User: The target is a BrnT family toxin from Pseudomonadota: MEITFDPAKDATNKRKHGCSLADAARFDWDTLIYEVDSRFDYGETRYRGLGYIGDRLHQVGFTFEGEAFRAISLRKANRREVRAYEQGNAST
The starting design is an antibody Fv: VH: EVQLVESGGGLVQPGRSLRLSCAASGFTISSYSMNWVRQAPGKGLEWVSGINKFSGVTSYADSVQGRFTISRDNGKNSLYLQMNSLRAEDTALYFCAKRGEGFVGLQAFDVWGQGTMVTVSS VL: QSELTQPRSVSGSPGQSVTISCTGSSSMNIASNPVHWYQQHPGKAPKLLISGVDHRASGVPDRFSGSKSGNTASLTISGLQAEDEADYYCQSYNRSKKTWVFGTGTDVTVL
How does it sit?

Advisor: The structures and binding outcomes here are all computed predictions, not measurements. Numbering runs sequentially along each chain.

Heavy-chain Phe54 rests in a hydrophobic patch around target Trp29. Heavy-chain Gly102 and Phe103 lie along the target's Ile33–Glu35 strand, and heavy-chain Arg99 forms a salt bridge with target Asp30. The light chain meets the target around Asp28–Thr31 and Tyr85–Asn89.

User: Heavy-chain Ser55 has no steady target contact. What affinity change is expected with tryptophan in its place?

Advisor: A predicted increase, making this the baseline. The indole packs against target Met1, Glu2, Ile3 and Trp29. That added burial probably outweighs heavy-chain Asn52 losing its contacts with target Trp29 and Asp30.

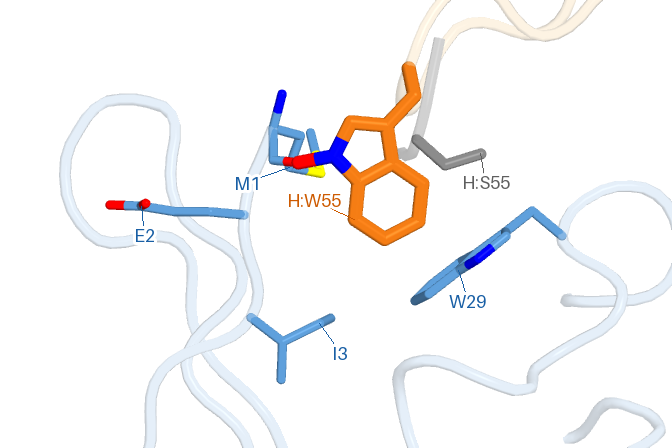
Tryptophan (orange) in place of heavy-chain Ser55 (gray), with target Met1, Glu2, Ile3 and Trp29 (blue). Here and below, any dashes link polar atoms that lie close in one sampled model; the description keeps to bonds found in a majority of the models.

User: Light-chain Ser32 hydrogen-bonds through its backbone to target Tyr52, and light-chain Asp54 grazes target Gln87. Does lysine in place of each improve complementarity?

Advisor: Yes, predicted binding improves, and both join the baseline. Light-chain Lys32 keeps the backbone bond and lies against target Glu86, while light-chain Lys54 hydrogen-bonds to target Asn89. Positive charge may suit this acidic target, though neither mutation can be credited alone.

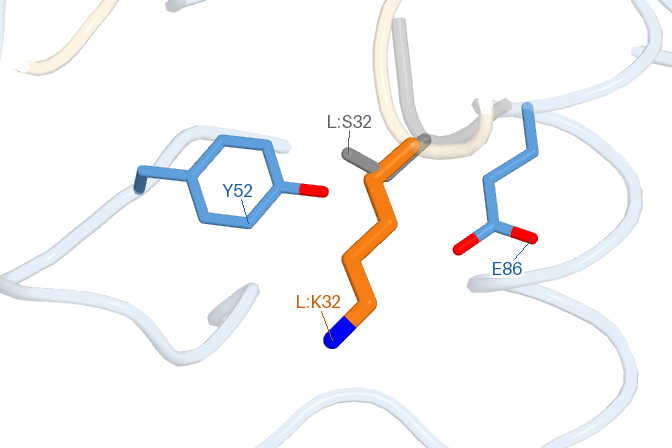
Lysine in place of light-chain Ser32, with target Tyr52 and Glu86.

User: Heavy-chain Phe54 touches target Met1, Trp29, Leu32, Tyr34, Phe64 and Phe69. Would methionine in its place destabilise the complex?

Advisor: Yes, the complex is likely destabilised. Methionine loses target Met1 and Leu32, and heavy-chain Trp55 loses target Ile3. A flexible, unbranched chain may fit this patch less snugly.

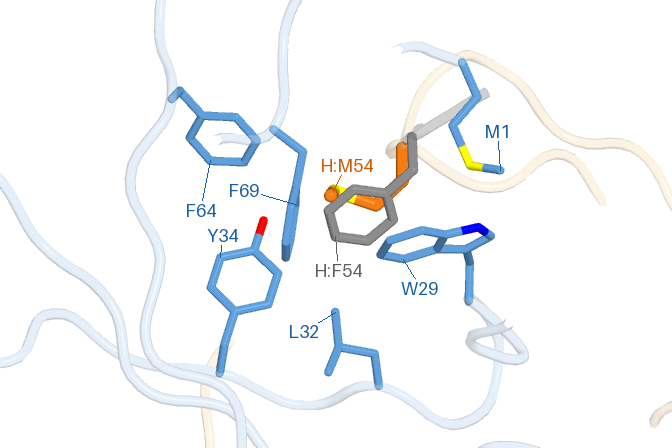
Methionine in place of heavy-chain Phe54, with target Met1, Trp29, Leu32 and Tyr34.

User: Light-chain Asn33 grazes target Tyr52, Tyr85 and Glu86, and light-chain Val53 rests on target Gln87. Do arginine in place of Asn33 and leucine in place of Val53 compromise binding?

Advisor: Yes, predicted binding falls below the baseline. Arginine touches target Thr31 and hydrogen-bonds to Tyr85, while leucine adds a backbone bond to Gln87. Heavy-chain Arg99 loses its bond to the backbone of target Asp30, but the contacts do not clearly explain the decline.

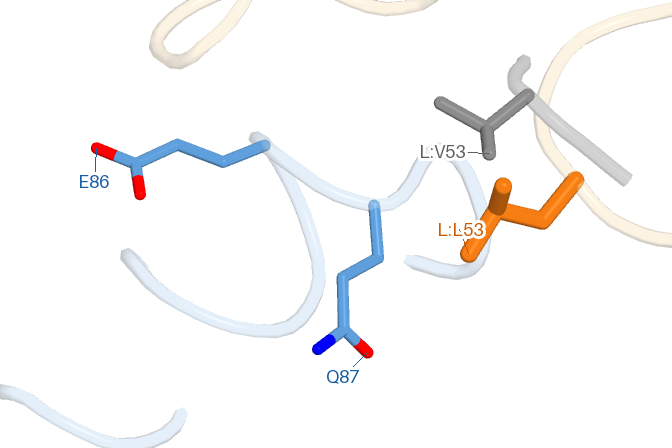
Leucine in place of light-chain Val53, with target Glu86 and Gln87.

User: What affinity change is expected with leucine in place of light-chain Lys54, which hydrogen-bonds to target Asn89?

Advisor: None to speak of is predicted, so lysine stays. Leucine trades that bond for packing against target Gln87, suggesting the bond is dispensable.

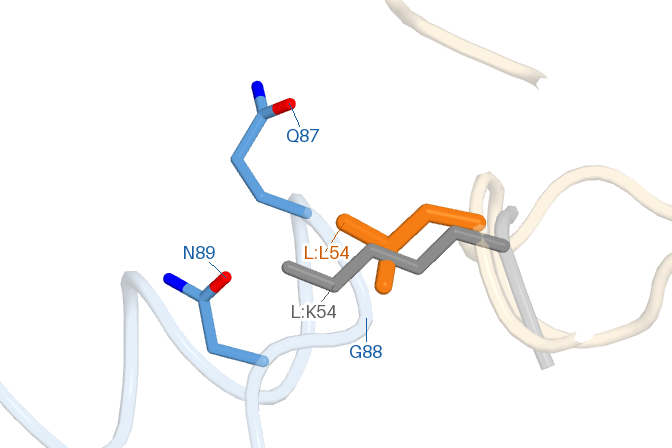
Leucine in place of light-chain Lys54, with target Gln87, Gly88 and Asn89.

User: Light-chain Tyr93 hydrogen-bonds to target Asp28 and lies across Asp28, Asp30 and Thr31. Does aspartate in its place improve complementarity?

Advisor: No, predicted binding is far worse. The variant cannot be placed reliably, so its contacts are unknown. Losing the ring and bringing negative charge near two target aspartates are plausible causes.

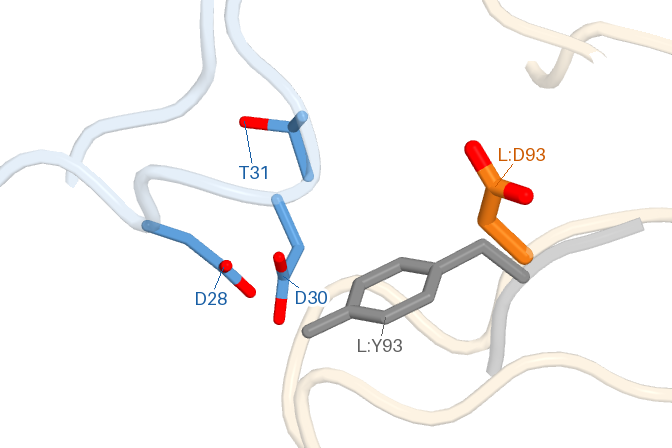
Aspartate in place of light-chain Tyr93, overlaid on the earlier pose, with target Asp28, Asp30 and Thr31.

User: Take arginine in place of that same Tyr93, plus leucine in place of light-chain Pro34, which touches target Tyr85. Would they destabilise the complex?

Advisor: No, stability likely stays about the same, and the baseline stands. Arginine forms salt bridges with target Asp28 and Asp30 and still touches Thr31. Leucine keeps target Tyr85 and adds Ile33. Charge pairing may compensate for the ring, although leucine could also contribute.

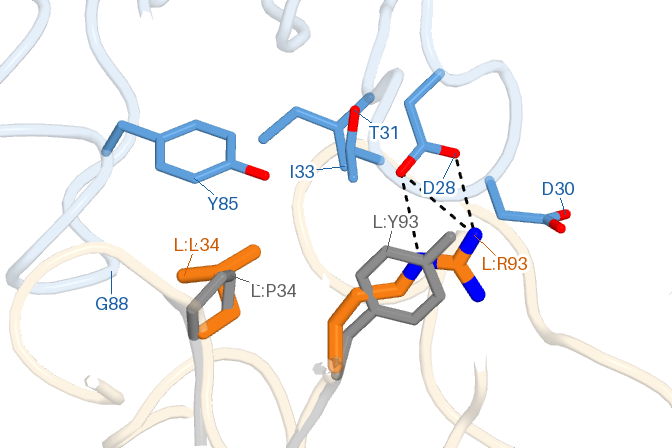
Arginine and leucine in place of light-chain Tyr93 and Pro34, with target Asp28, Asp30, Ile33 and Tyr85.

User: Heavy-chain Phe54 occupies the hydrophobic patch, and heavy-chain Trp55 covers the target's N-terminus and Trp29. Do isoleucine in place of Phe54 and serine in place of Trp55 compromise binding?

Advisor: No, they are a predicted improvement and enter the baseline. Isoleucine contacts target Met1, Trp29, Tyr34 and Phe64, and serine touches Met1 and Trp29. Heavy-chain Asn52 regains its hydrogen bonds to target Asp30 and the Trp29 backbone, although heavy-chain Lys53 and light-chain Lys54 lose theirs to the target. The smaller pair may let the loop settle better.

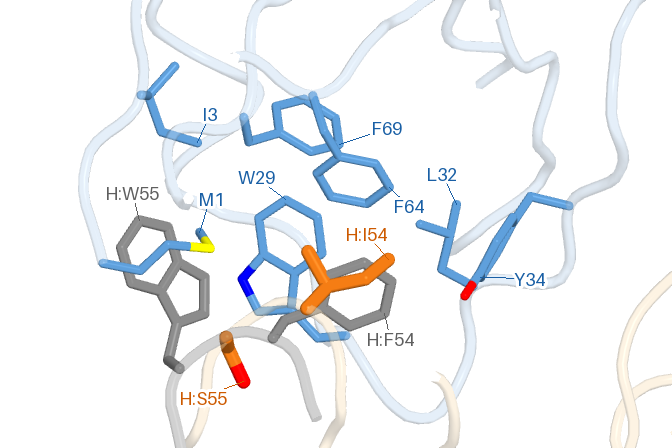
Isoleucine and serine in place of heavy-chain Phe54 and Trp55, with target Met1, Trp29, Tyr34 and Phe64.

User: Besides those Asn52 bonds, heavy-chain Gly102 pairs backbones with target Tyr34. What affinity change is expected with tyrosine in place of heavy-chain Asn52 and lysine in place of Gly102?

Advisor: A large predicted decrease. Tyrosine still bonds to target Asp30 but not to the Trp29 backbone, and lysine only grazes Tyr34. Bulk probably disrupts close approach to the target's backbone, though each mutation's share is unclear.

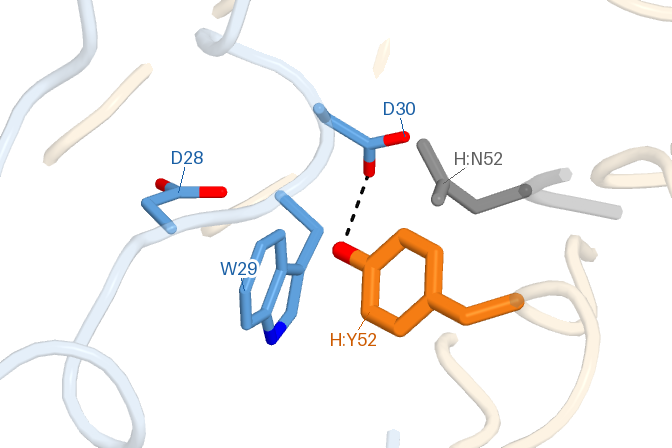
Tyrosine in place of heavy-chain Asn52, with target Asp28, Trp29 and Asp30.

User: Does complementarity improve with methionine in place of heavy-chain Ile54, in the hydrophobic patch, and leucine in place of light-chain Val53, against target Gln87?

Advisor: No, predicted binding worsens. Methionine gains target Phe62 and Phe69 but loses Met1. Leucine adds a backbone bond to target Gln87, while light-chain Gly52 loses its own to target Gly88. Both mutations appear in earlier unfavorable variants, so either could be responsible.

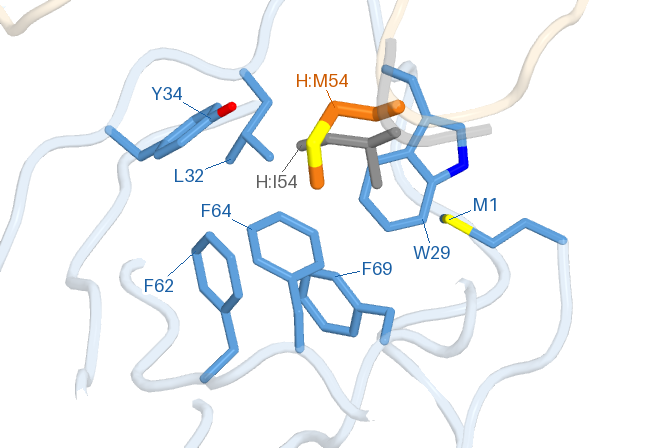
Methionine in place of heavy-chain Ile54, with target Met1, Trp29, Phe62 and Phe69.

User: Heavy-chain Ser55 now touches target Met1 and Trp29. Would methionine in its place destabilise the complex?

Advisor: Yes, that is the prediction. Methionine adds target Ile3, but light-chain Gly52 loses its backbone bond to target Gly88. Since tryptophan helps beside heavy-chain Phe54, the value of bulk here may depend on its shape and its neighbor.

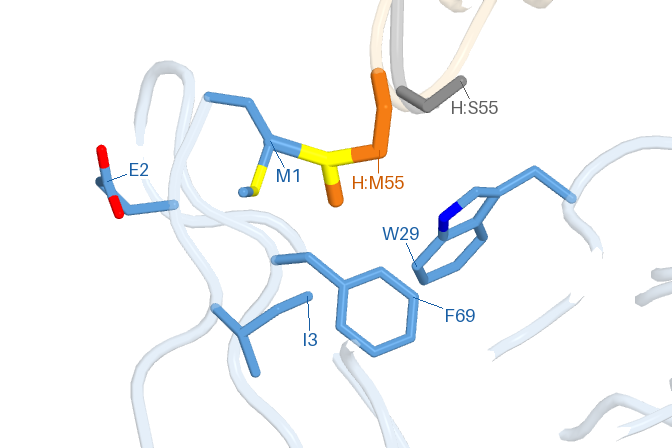
Methionine in place of heavy-chain Ser55, with target Met1, Ile3 and Trp29.

User: Does serine in place of light-chain Tyr93, which covers target Asp28, Asp30 and Thr31, compromise binding?

Advisor: Yes, predicted binding is far weaker. The binder adopts a different pose, with the serine's backbone bonding to target Asn89. A short side chain probably cannot span the original site, even with a hydroxyl.

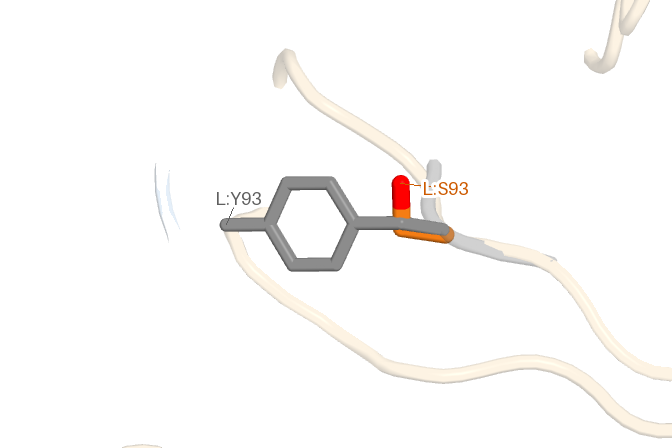
Serine in place of light-chain Tyr93, with the old binder overlaid on the new pose.

User: What affinity change is expected with arginine in place of heavy-chain Ser55, against target Met1 and Trp29?

Advisor: A large predicted decrease. Arginine finds no steady contact, the pose shifts, and heavy-chain Gly102 loses its backbone bond to target Tyr34. A long, charged side chain seems poorly suited to this nonpolar spot.

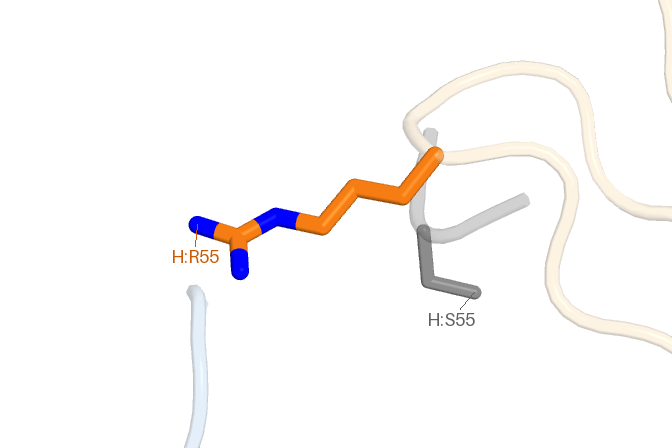
Arginine in place of heavy-chain Ser55, with the old binder overlaid on the new pose.

User: Heavy-chain Ser59 only brushes target Asp30. Does threonine in its place improve complementarity?

Advisor: No, predicted binding is essentially unchanged, so serine stays. Threonine's contact is just as faint, suggesting a peripheral position where an extra methyl matters little.

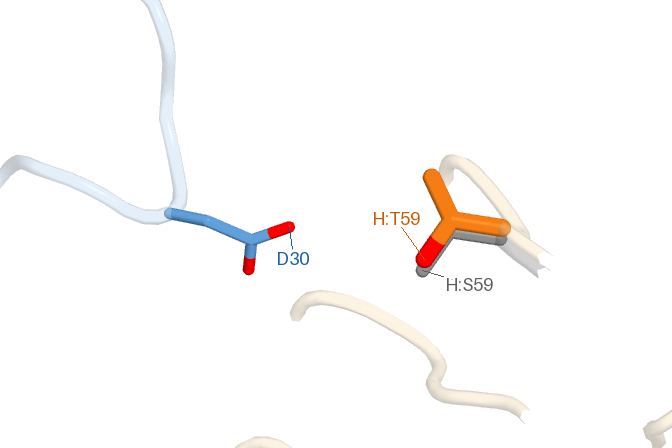
Threonine in place of heavy-chain Ser59, with target Asp30.

User: Does proline in place of heavy-chain Asn52, which hydrogen-bonds to target Trp29 and Asp30, destabilise the complex?

Advisor: Yes, it is likely destabilised severely. Proline merely grazes target Asp30. It cannot donate hydrogen bonds, which probably explains the loss, and its ring may also distort the loop.

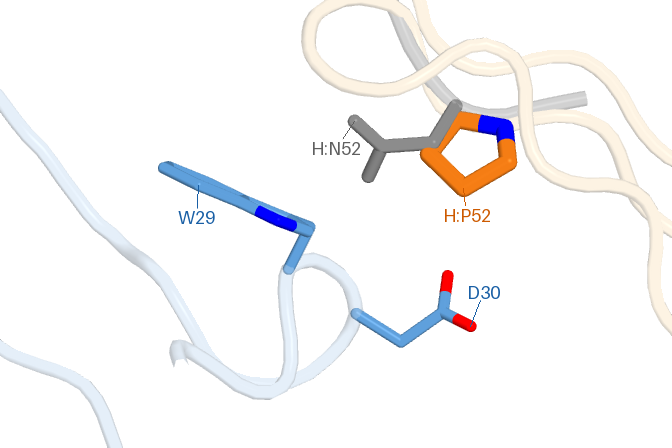
Proline in place of heavy-chain Asn52, with target Trp29 and Asp30.

User: Which design comes out best?

Advisor: The one with isoleucine in place of heavy-chain Phe54 and lysines in place of light-chain Ser32 and Asp54. It is predicted to bind far better than the start, with a confidently modelled interface: VH: EVQLVESGGGLVQPGRSLRLSCAASGFTISSYSMNWVRQAPGKGLEWVSGINKISGVTSYADSVQGRFTISRDNGKNSLYLQMNSLRAEDTALYFCAKRGEGFVGLQAFDVWGQGTMVTVSS VL: QSELTQPRSVSGSPGQSVTISCTGSSSMNIAKNPVHWYQQHPGKAPKLLISGVKHRASGVPDRFSGSKSGNTASLTISGLQAEDEADYYCQSYNRSKKTWVFGTGTDVTVL

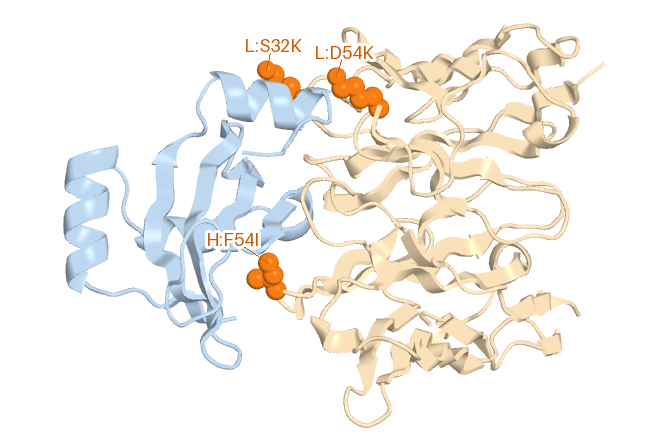
The final complex, with the target pale blue, the binder pale orange and side chains differing from the start as orange spheres.

User: What does this target want from a binder?

Advisor: Around target Trp29, the predictions favor a compact heavy-chain loop: hydrogen-bonding Asn52, branched hydrophobic Ile54 and small Ser55. Along the target's Ile33–Glu35 strand, heavy-chain Gly102 supplies backbone pairing and Phe103 an aromatic surface.

Target Asp28, Asp30 and Thr31 favor a long hydrogen-bond donor at light-chain position 93, either tyrosine or, alongside light-chain Leu34, arginine. Basic side chains complete the interface, with heavy-chain Arg99 pairing with target Asp30, and light-chain Lys32 and Arg95 with target Glu86 and Asp55. Light-chain position 54 and heavy-chain position 59 appear more tolerant.

The predictions argue against aspartate or serine at light-chain 93 and, in the heavy chain, proline at 52, methionine at 54 or 55, arginine at 55, and bulky residues at 52 and 102 together. Light-chain Leu53 is also suspect, although it appears only in combinations.